A glutamate on a strand of 3-methyladenine DNA glycosylase/8-oxoguanine DNA glycosylase, from Burkholderiaceae, faces the CDR1 loop of the nanobody examined here. The site around it mixes nonpolar and charged strand residues with an acidic stretch of helix. Every structure and binding outcome described is computed, and none has been measured.

The target sequence, possibly a single domain, is: MSAVQRTDEVPEPAEDASATLELPFRAPYDWPRMLRFLAGRATPGVEAVEDGAWLRAIDFNGASGTLAVRRHARKRCLVAQIDGPVSRHAAALAAPLGRVFDIHANPAAIAGGLGADPWLGPLVTAAPGLRVPGAWSGF

The starting nanobody is: EVQLVESGGGLVQTGDSLRLSCAASGSFFPLRNFAWFRQAPGKQRELVARVSHQGKTNYADFAKVRFTISRDTAKQTVYLQMSSLRPEDTAVYYCAVKLFGEYYWGQGTQVTVSS

Predicted starting complex, target first:
């Protein structure tokens, strides 16, 4: 499949606008486990997990669009593709996306702090890179 | 893997109507944005119409009055209803889906409008 060829002299309509955010995380990050968790709670018609990505309809500051998040193949970051009019607000979406995917968590500190806990330690040790997904309110 | 299969093209006369269909599979249809593009001989592929996952539509200027894009989630199908066809509408028409910021499209269906 090929990318769409747009005329150079015509501005891109708002519905065709897009933006990309990179969301760096400290390794390890258990992306497959995060996707399984999100798939289990996905709201029908609003969000889905597909082909290694989390998909969601969003509305933000009166602008609508869609969001697809996947792990970068080589870099230690998630990649959020934002499509539609909402993409003009991409920078403002970085913080809430970081909270949803818990990208600022420090896995070494979590393992060190919780690894000794008799109840939680085995869970943390068995699942390096485990993250606690945040709520996605209003999107 | 997403698959788009266009149908409904053919040879018609000036003034005729024609409905193009695009069967989409292999993607989560409710969250996807679709479009129709066309490419006339010797010209670049150009947008005809698009429909968002919410059903919002946009049209190229030449299409605003004469063409209607629609989608049917239950049938996983996107349509382009074309009316008052003119010879300049002769082109290969492509259904497209937007994936990760880029459009992907099928093989196309030929529409030929004779005078």
């Amino acid at each position: 499949m090929s990318a769409v060829q747009r005329t150079d002299e015509v501005p891109e309509p708002a519905e065709d606008a897009s933006a990309t955010l990179e969301l760096p995380f400290r390794a390890p990050y258990d992306w497959p486990r995060m996707l399984r968790f999100l798939a289990g709670r996905a709201t029908p018609g609003v969000e889905a997990v597909e082909d290694g990505a989390w998909l969601r309809a969003i509305d933000f500051n009166g602008a609508s669009g869609t969001l697809a998040v996947r792990r970068h193949a080589r870099k230690r970051c998630l990649v959020a593709q934002i499509d539609g009019p909402v993409s003009r607000h991409a920078a403002a979406l970085a913080a809430p996306l970081g909270r949803v995917f818990d990208i600022h968590a420090n896995p070494a500190a979590i393992a060190g702090g919780l690894g000794a806990d008799p109840w939680l330690g085995p869970l943390v040790t068995a699942a390096p890179g485990l993250r606690v997904p945040g709520a996605w309110s209003g999107f | 893997e997403v698959q788009l299969v266009e149908s409904g093209g053919g040879l018609v006369q000036t003034g005729d109507s024609l409905r193009l269909s695009c069967a989409a599979s292999g993607s989560f249809f409710p969250l996807r944005n679709f479009a129709w593009f066309r490419q006339a001989p010797g010209k670049q592929r150009e947008l005809v119409a698009r429909v968002s996952h919410q059903g919002k539509t946009n049209y190229a200027d030449f299409a605003k009055v004469r063409f209607t894009i629609s989608r049917d989630t239950a049938k996983q199908t996107v349509y382009l209803q074309m009316s008052s066809l003119r010879p300049e509408d002769t082109a290969v028409y492509y259904c497209a889906v937007k994936l990760f910021g880029e459009y992907y499209w099928g093989q196309g269906t030929q529409v030929t409008v004779s005078s």

Numbering runs sequentially along each chain, without an antibody scheme. Initially, binder Ser27, Phe28 and Arg32 meet that glutamate, Glu50, while binder Leu31 and Phe100 rest against the strands and Arg50 pairs with target Asp16. Substitutions are always in the binder, and each round is compared with the parent, the best design so far.

In round 1, Leu31Met + Ser52His + Gln54Thr is expected to leave binding about as it is. The pose shifts: Met31 touches target Ala57 and Thr66 instead of leucine's broader patch, and Thr54 loses the hydrogen bond to target Ser64. His52 gains one to target Asp16, which may compensate. The parent stays.

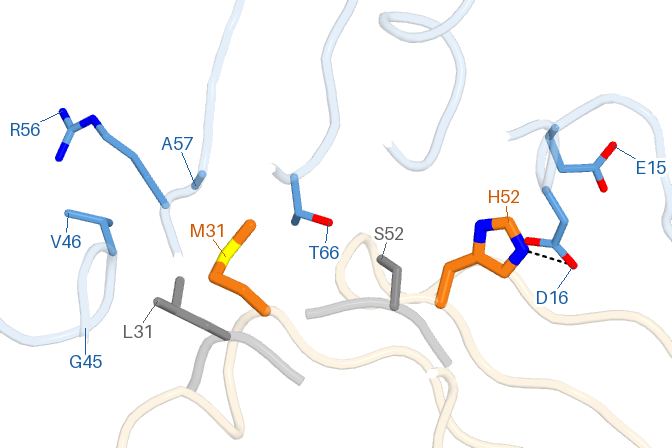
Leu31Met and Ser52His, with old side chains gray and new ones orange, near target Glu15, Asp16, Ala57 and Thr66 in blue. Dashes in these pictures mark polar contacts in a single prediction; only those that persist from model to model count as bonds in the text.

According to the prediction, Arg32Asp + Arg50Phe + Gly101Gln makes the binder far worse at holding the target in round 2. The variant cannot be placed reliably. The parent's arginines form salt bridges with target Glu50 and Asp16, so removing both and adding an acid plausibly suits this acidic surface poorly.

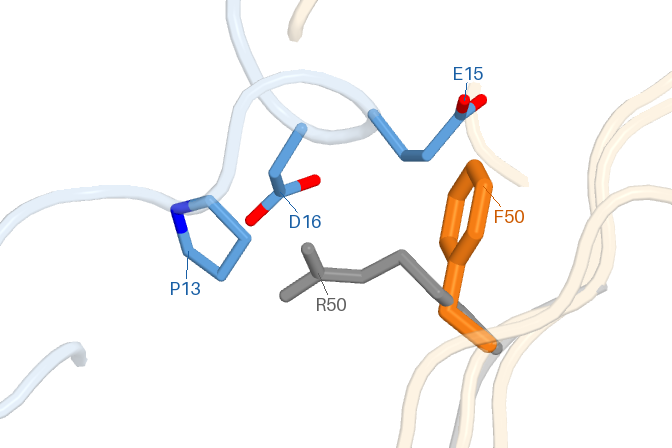
Arg50Phe, overlaid on the parent's pose, beside target Pro13, Glu15 and Asp16.

Once Phe28Ile + Phe100Gly + Tyr104Trp is in the sequence, in round 3, predicted affinity is lower. No dependable binding geometry emerges. Glycine removes the ring that lay against target Ala53, Ala68, Arg70 and Gln81, a possible cost that cannot be separated from the other substitutions.

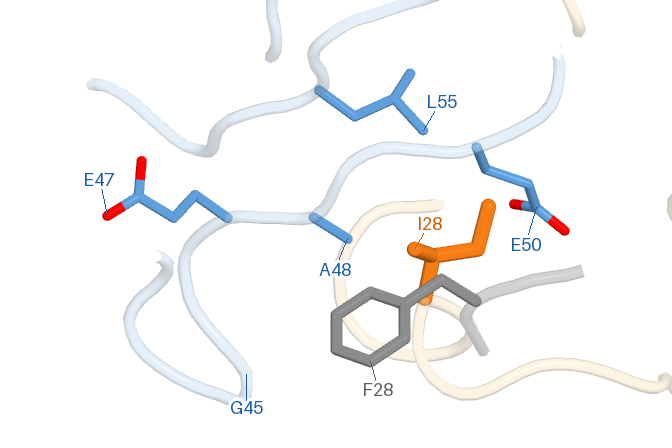
Phe28Ile near target Gly45, Ala48 and Glu50.

Round 4 turns to Ser27Phe + Arg32Gly + Gly101Ile, which greatly hurts modelled binding. Ser27 and Arg32 both offer polar groups to target Glu50, and neither replacement side chain can do so. This may explain the loss, although the variant's placement is too uncertain to show it.

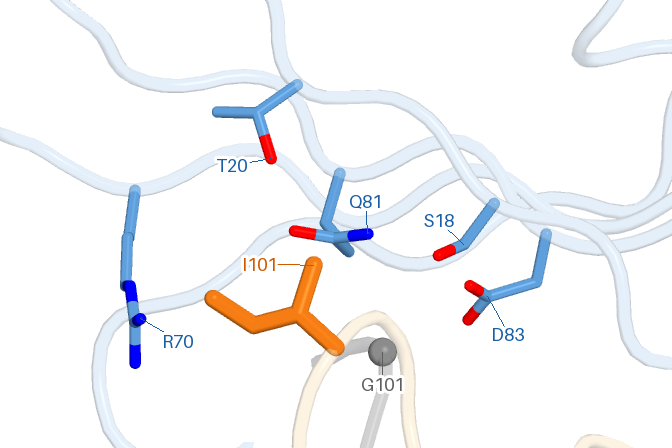
Gly101Ile, overlaid on the parent's pose, near target Arg70, Gln81 and Asp83.

Glu102Gly, in round 5, is expected to leave binding essentially unchanged. This CDR3 glutamate only grazes target Ala3, and glycine only grazes Arg6. Elsewhere, binder Arg32 loses its salt bridge to target Glu50 while Ser27 gains a backbone hydrogen bond to it, suggesting that the bridge is replaceable. The starting design remains the parent.

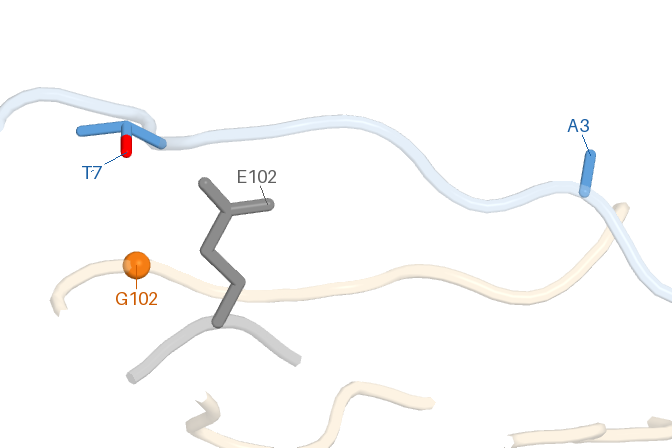
Glu102Gly near target Ala3 and Thr7.

The prediction for round 6 is that Phe28Ser makes the binder better at holding the target. Phenylalanine lies against target Gly45 and Ala48 and bonds to Glu50 through its backbone, whereas serine offers Glu50 its hydroxyl. Backbone hydrogen bonds also appear from binder Ser27 to Glu50 and from binder Glu1 to target Asp51. A small polar residue may let the loop settle closer to these acids. This variant becomes the parent.

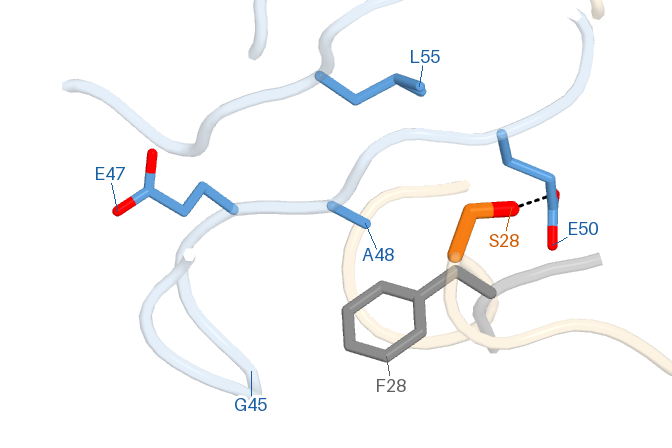
Phe28Ser beside target Gly45, Ala48 and Glu50.

With Phe100Asp in the sequence, computed affinity in round 7 is about the same. The ring's packing across the strands gives way to a salt bridge with target Arg70. This CDR3 position apparently accepts either a broad nonpolar contact or a complementary charge. The parent keeps phenylalanine.

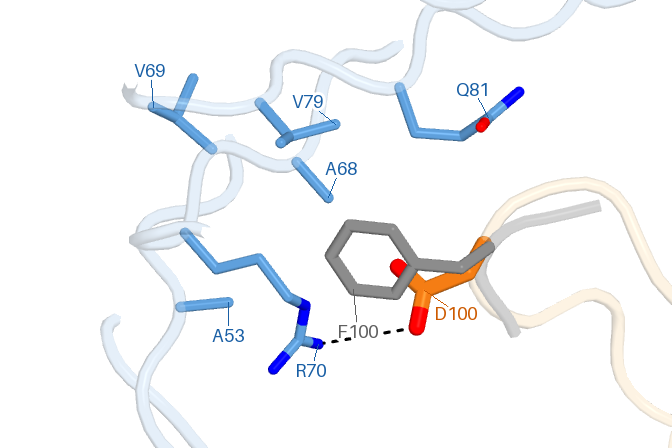
Phe100Asp near target Ala68, Arg70 and Gln81.

Round 8 concerns Leu31Met alone, which makes no real difference to predicted binding. Methionine covers the same target residues as leucine: Val46, Glu47, Ala48, Leu55, Arg56 and Ala57. A flexible hydrophobic side chain of similar volume seems an adequate stand-in, but it is not carried forward.

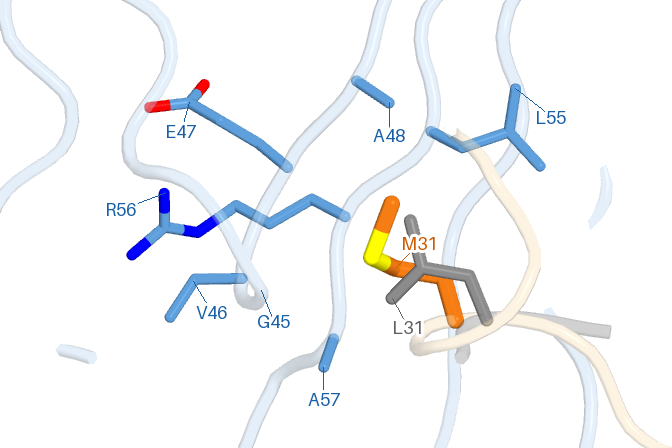
Leu31Met against target Val46, Ala48, Leu55 and Ala57.

Leu31Gly, in round 9, is expected to weaken binding greatly. Without a side chain, the position gives up that whole patch and merely brushes target Thr66, while the neighbouring hydrogen bonds to Glu50 rearrange. Binder Phe29 now reaches target Leu55, but probably cannot replace the surface that leucine buries.

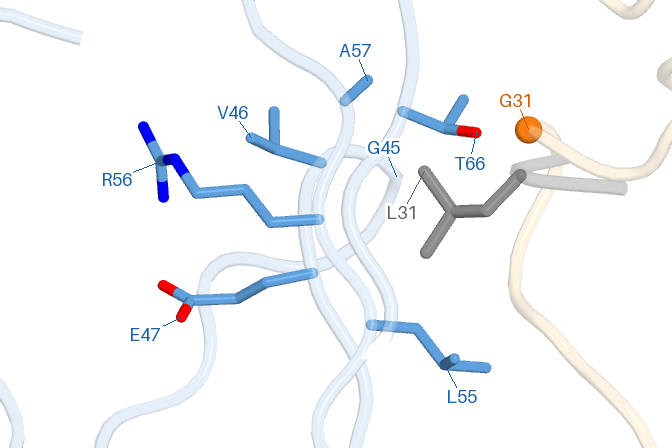
Leu31Gly near target Val46, Leu55, Ala57 and Thr66.

According to the prediction, Gly26Lys + Leu31Tyr + Gln54Ser leaves the binder much less able to hold the target in round 10. Lys26 forms a salt bridge with target Asp51, and Tyr31 hydrogen-bonds to the target backbone at Gly45 and Glu47. However, the pose shifts and Ser54 loses the bond to target Ser64. Tyrosine may be too bulky for leucine's place, though its share is not isolated.

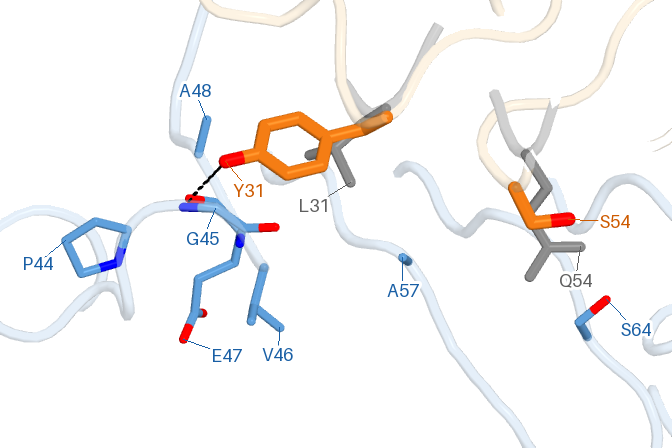
Leu31Tyr and Gln54Ser near target Gly45, Glu47 and Ser64.

Once His53Tyr is introduced in round 11, predicted affinity is higher. Both rings lie over target Gly65 and Thr66, but the CDR2 tyrosine adds a hydrogen bond to the Gly65 backbone. Glycine leaves the main chain accessible, which probably suits a longer ring tipped with a hydroxyl. The new parent carries Ser28 and Tyr53.

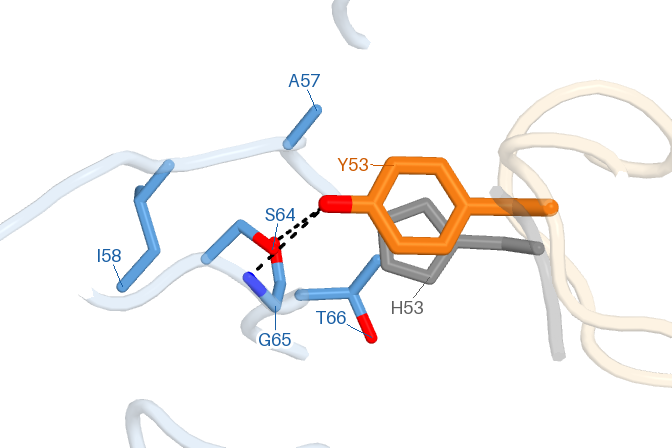
His53Tyr beside target Ala57, Gly65 and Thr66.

Round 12 brings the reversion Ser28Phe, which hurts modelled binding. The ring regains target Gly45 and Ala48, but the hydroxyl bond to Glu50 disappears, as do the backbone bonds from binder Glu1 and Ser27. This mirrors round 6 and supports the inference that the polar network is worth more than the ring's packing.

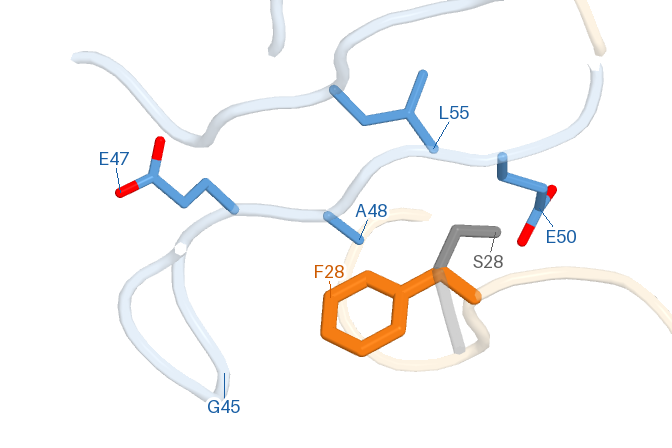
Ser28Phe beside target Gly45, Ala48 and Glu50.

In round 13, Ser27Ile + Ser28Phe + Lys98His is expected to weaken binding sharply. Ile27 scarcely reaches target Glu50, and Phe28 again lacks the hydroxyl that bonds to it. Position 98 has only marginal contact with target Asp16 before and after, so the CDR1 pair is the likelier cause.

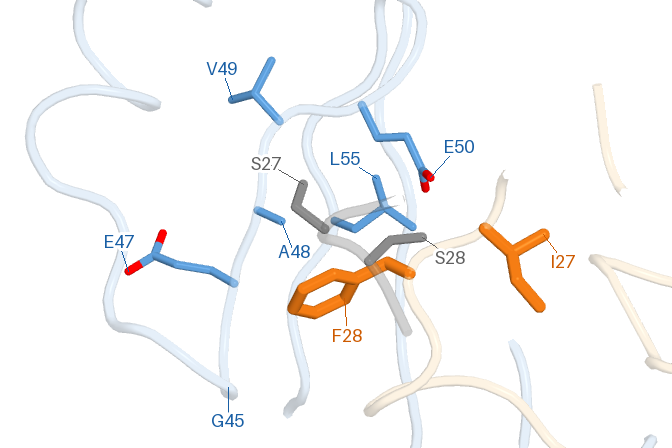
Ser28Phe and Ser27Ile near target Gly45, Ala48 and Glu50.

The prediction for round 14 has Leu31Asn + Arg32Val + Arg50Lys making the binder far worse at holding the target. No trustworthy pose is available to interpret. In the parent, Leu31 covers its strand patch, Arg32 leans on target Leu55, and Arg50 engages target Pro13 and Asp16. Lysine preserves the charge, but polar asparagine is probably a poor replacement for leucine.

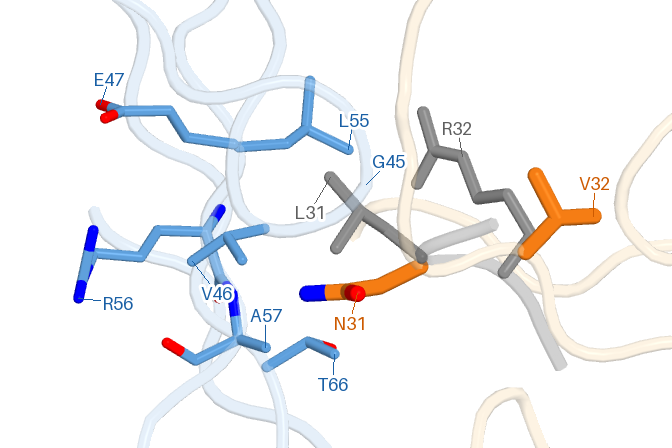
Leu31Asn and Arg32Val, overlaid on the parent's pose, near target Val46, Leu55 and Ala57.

With Ser27Ile alone in place, in round 15, computed affinity is lower. The position loses its backbone hydrogen bond to target Glu50, and binder Glu1 loses its own to target Asp51. Since isoleucine has the same backbone atoms as serine, its branched bulk presumably acts by displacing the loop.

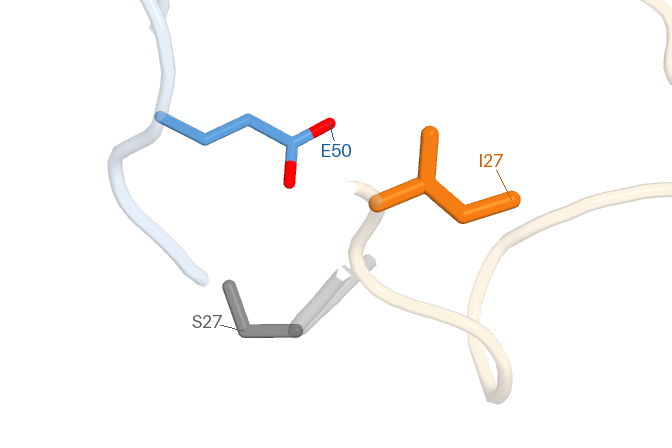
Ser27Ile beside target Glu50, with the parent overlaid on the variant's pose.

Round 16 takes up Leu31Phe, which hurts predicted binding. The ring retains leucine's partners and adds target Gly45 and Ala48, so its own contacts do not explain the result. Elsewhere, binder Arg32 leaves target Leu55 and binder Lys56 loses a salt bridge with target Glu15, hinting that extra bulk disturbs the wider fit.

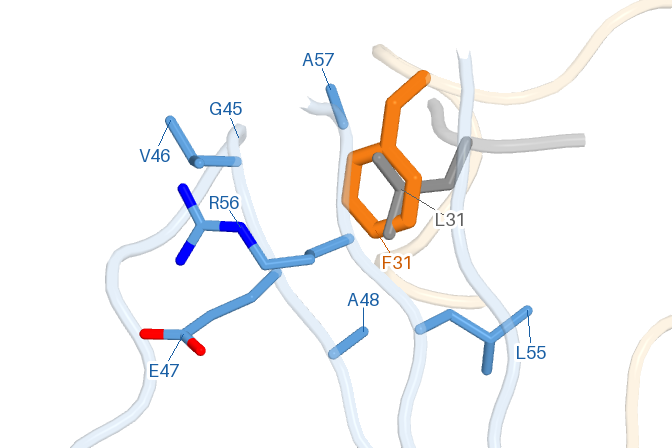
Leu31Phe against target Gly45, Val46, Ala48 and Leu55.

In round 17, Pro30Ser + Ser52Asn + Phe100Trp is expected to improve binding. Trp100 keeps phenylalanine's partners and extends to target Val69, while Asn52 hydrogen-bonds to target Glu15, which serine hardly reached. Binder Lys98 and Tyr103 also gain polar contacts with target Asp16. These gains seem to outweigh looser contact between position 30 and target Gly45 and the lost bond from binder Gln54 to Ser64. No single substitution can be credited, and all three are kept.

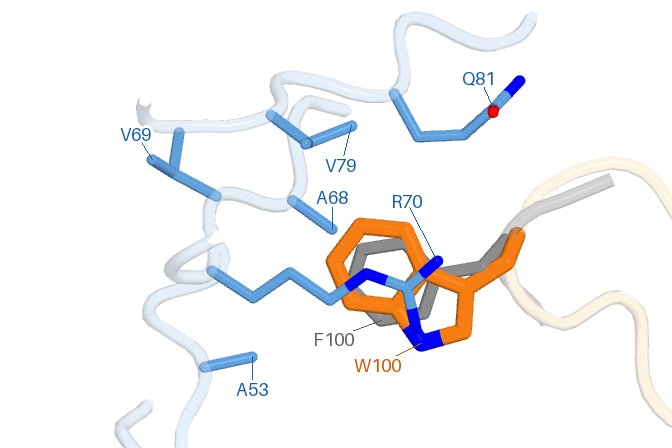
Phe100Trp against target Ala53, Ala68, Val69, Arg70 and Gln81.

The best design overall therefore carries Phe28Ser + Pro30Ser + Ser52Asn + His53Tyr + Phe100Trp. It is predicted to bind far better than the starting nanobody, although its interface is modelled with only moderate confidence.

Its sequence is: EVQLVESGGGLVQTGDSLRLSCAASGSSFSLRNFAWFRQAPGKQRELVARVNYQGKTNYADFAKVRFTISRDTAKQTVYLQMSSLRPEDTAVYYCAVKLWGEYYWGQGTQVTVSS

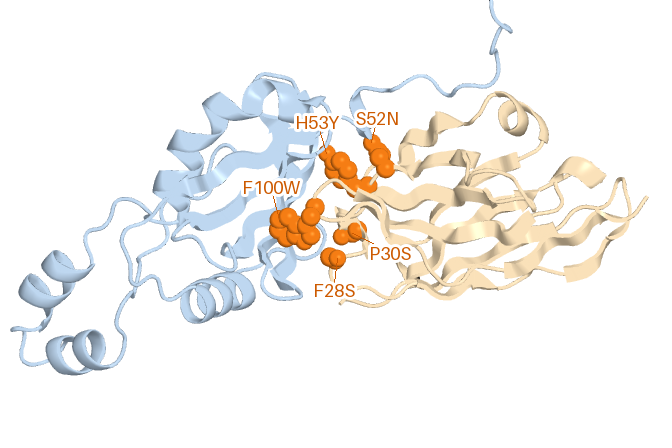
The final complex, with the target pale blue, the binder pale orange and side chains that differ from the start as orange spheres.

The predictions favor a binder whose CDR1 combines small polar residues with a medium-sized hydrophobic anchor. Serines at 27 and 28 support hydrogen bonding to target Glu50, with the binder's amino terminus alongside Asp51. Leucine at 31, or methionine about equally, covers the patch around target Val46, Leu55 and Ala57. In CDR2, tyrosine at 53 reaches the target backbone at Gly65. Position 100 accepts a large aromatic ring or an aspartate paired with target Arg70. The target's acidic helix at Glu15 and Asp16 is met by basic and hydrogen-bonding side chains, namely Arg50, Asn52, Lys56, Lys98 and Tyr103, although none is tested alone.

The predictions disfavor isoleucine at 27, phenylalanine at 28, and either glycine or an aromatic ring at 31. Less directly, from combined substitutions only, they also argue against replacing the arginines at 32 and 50 that face this acidic site.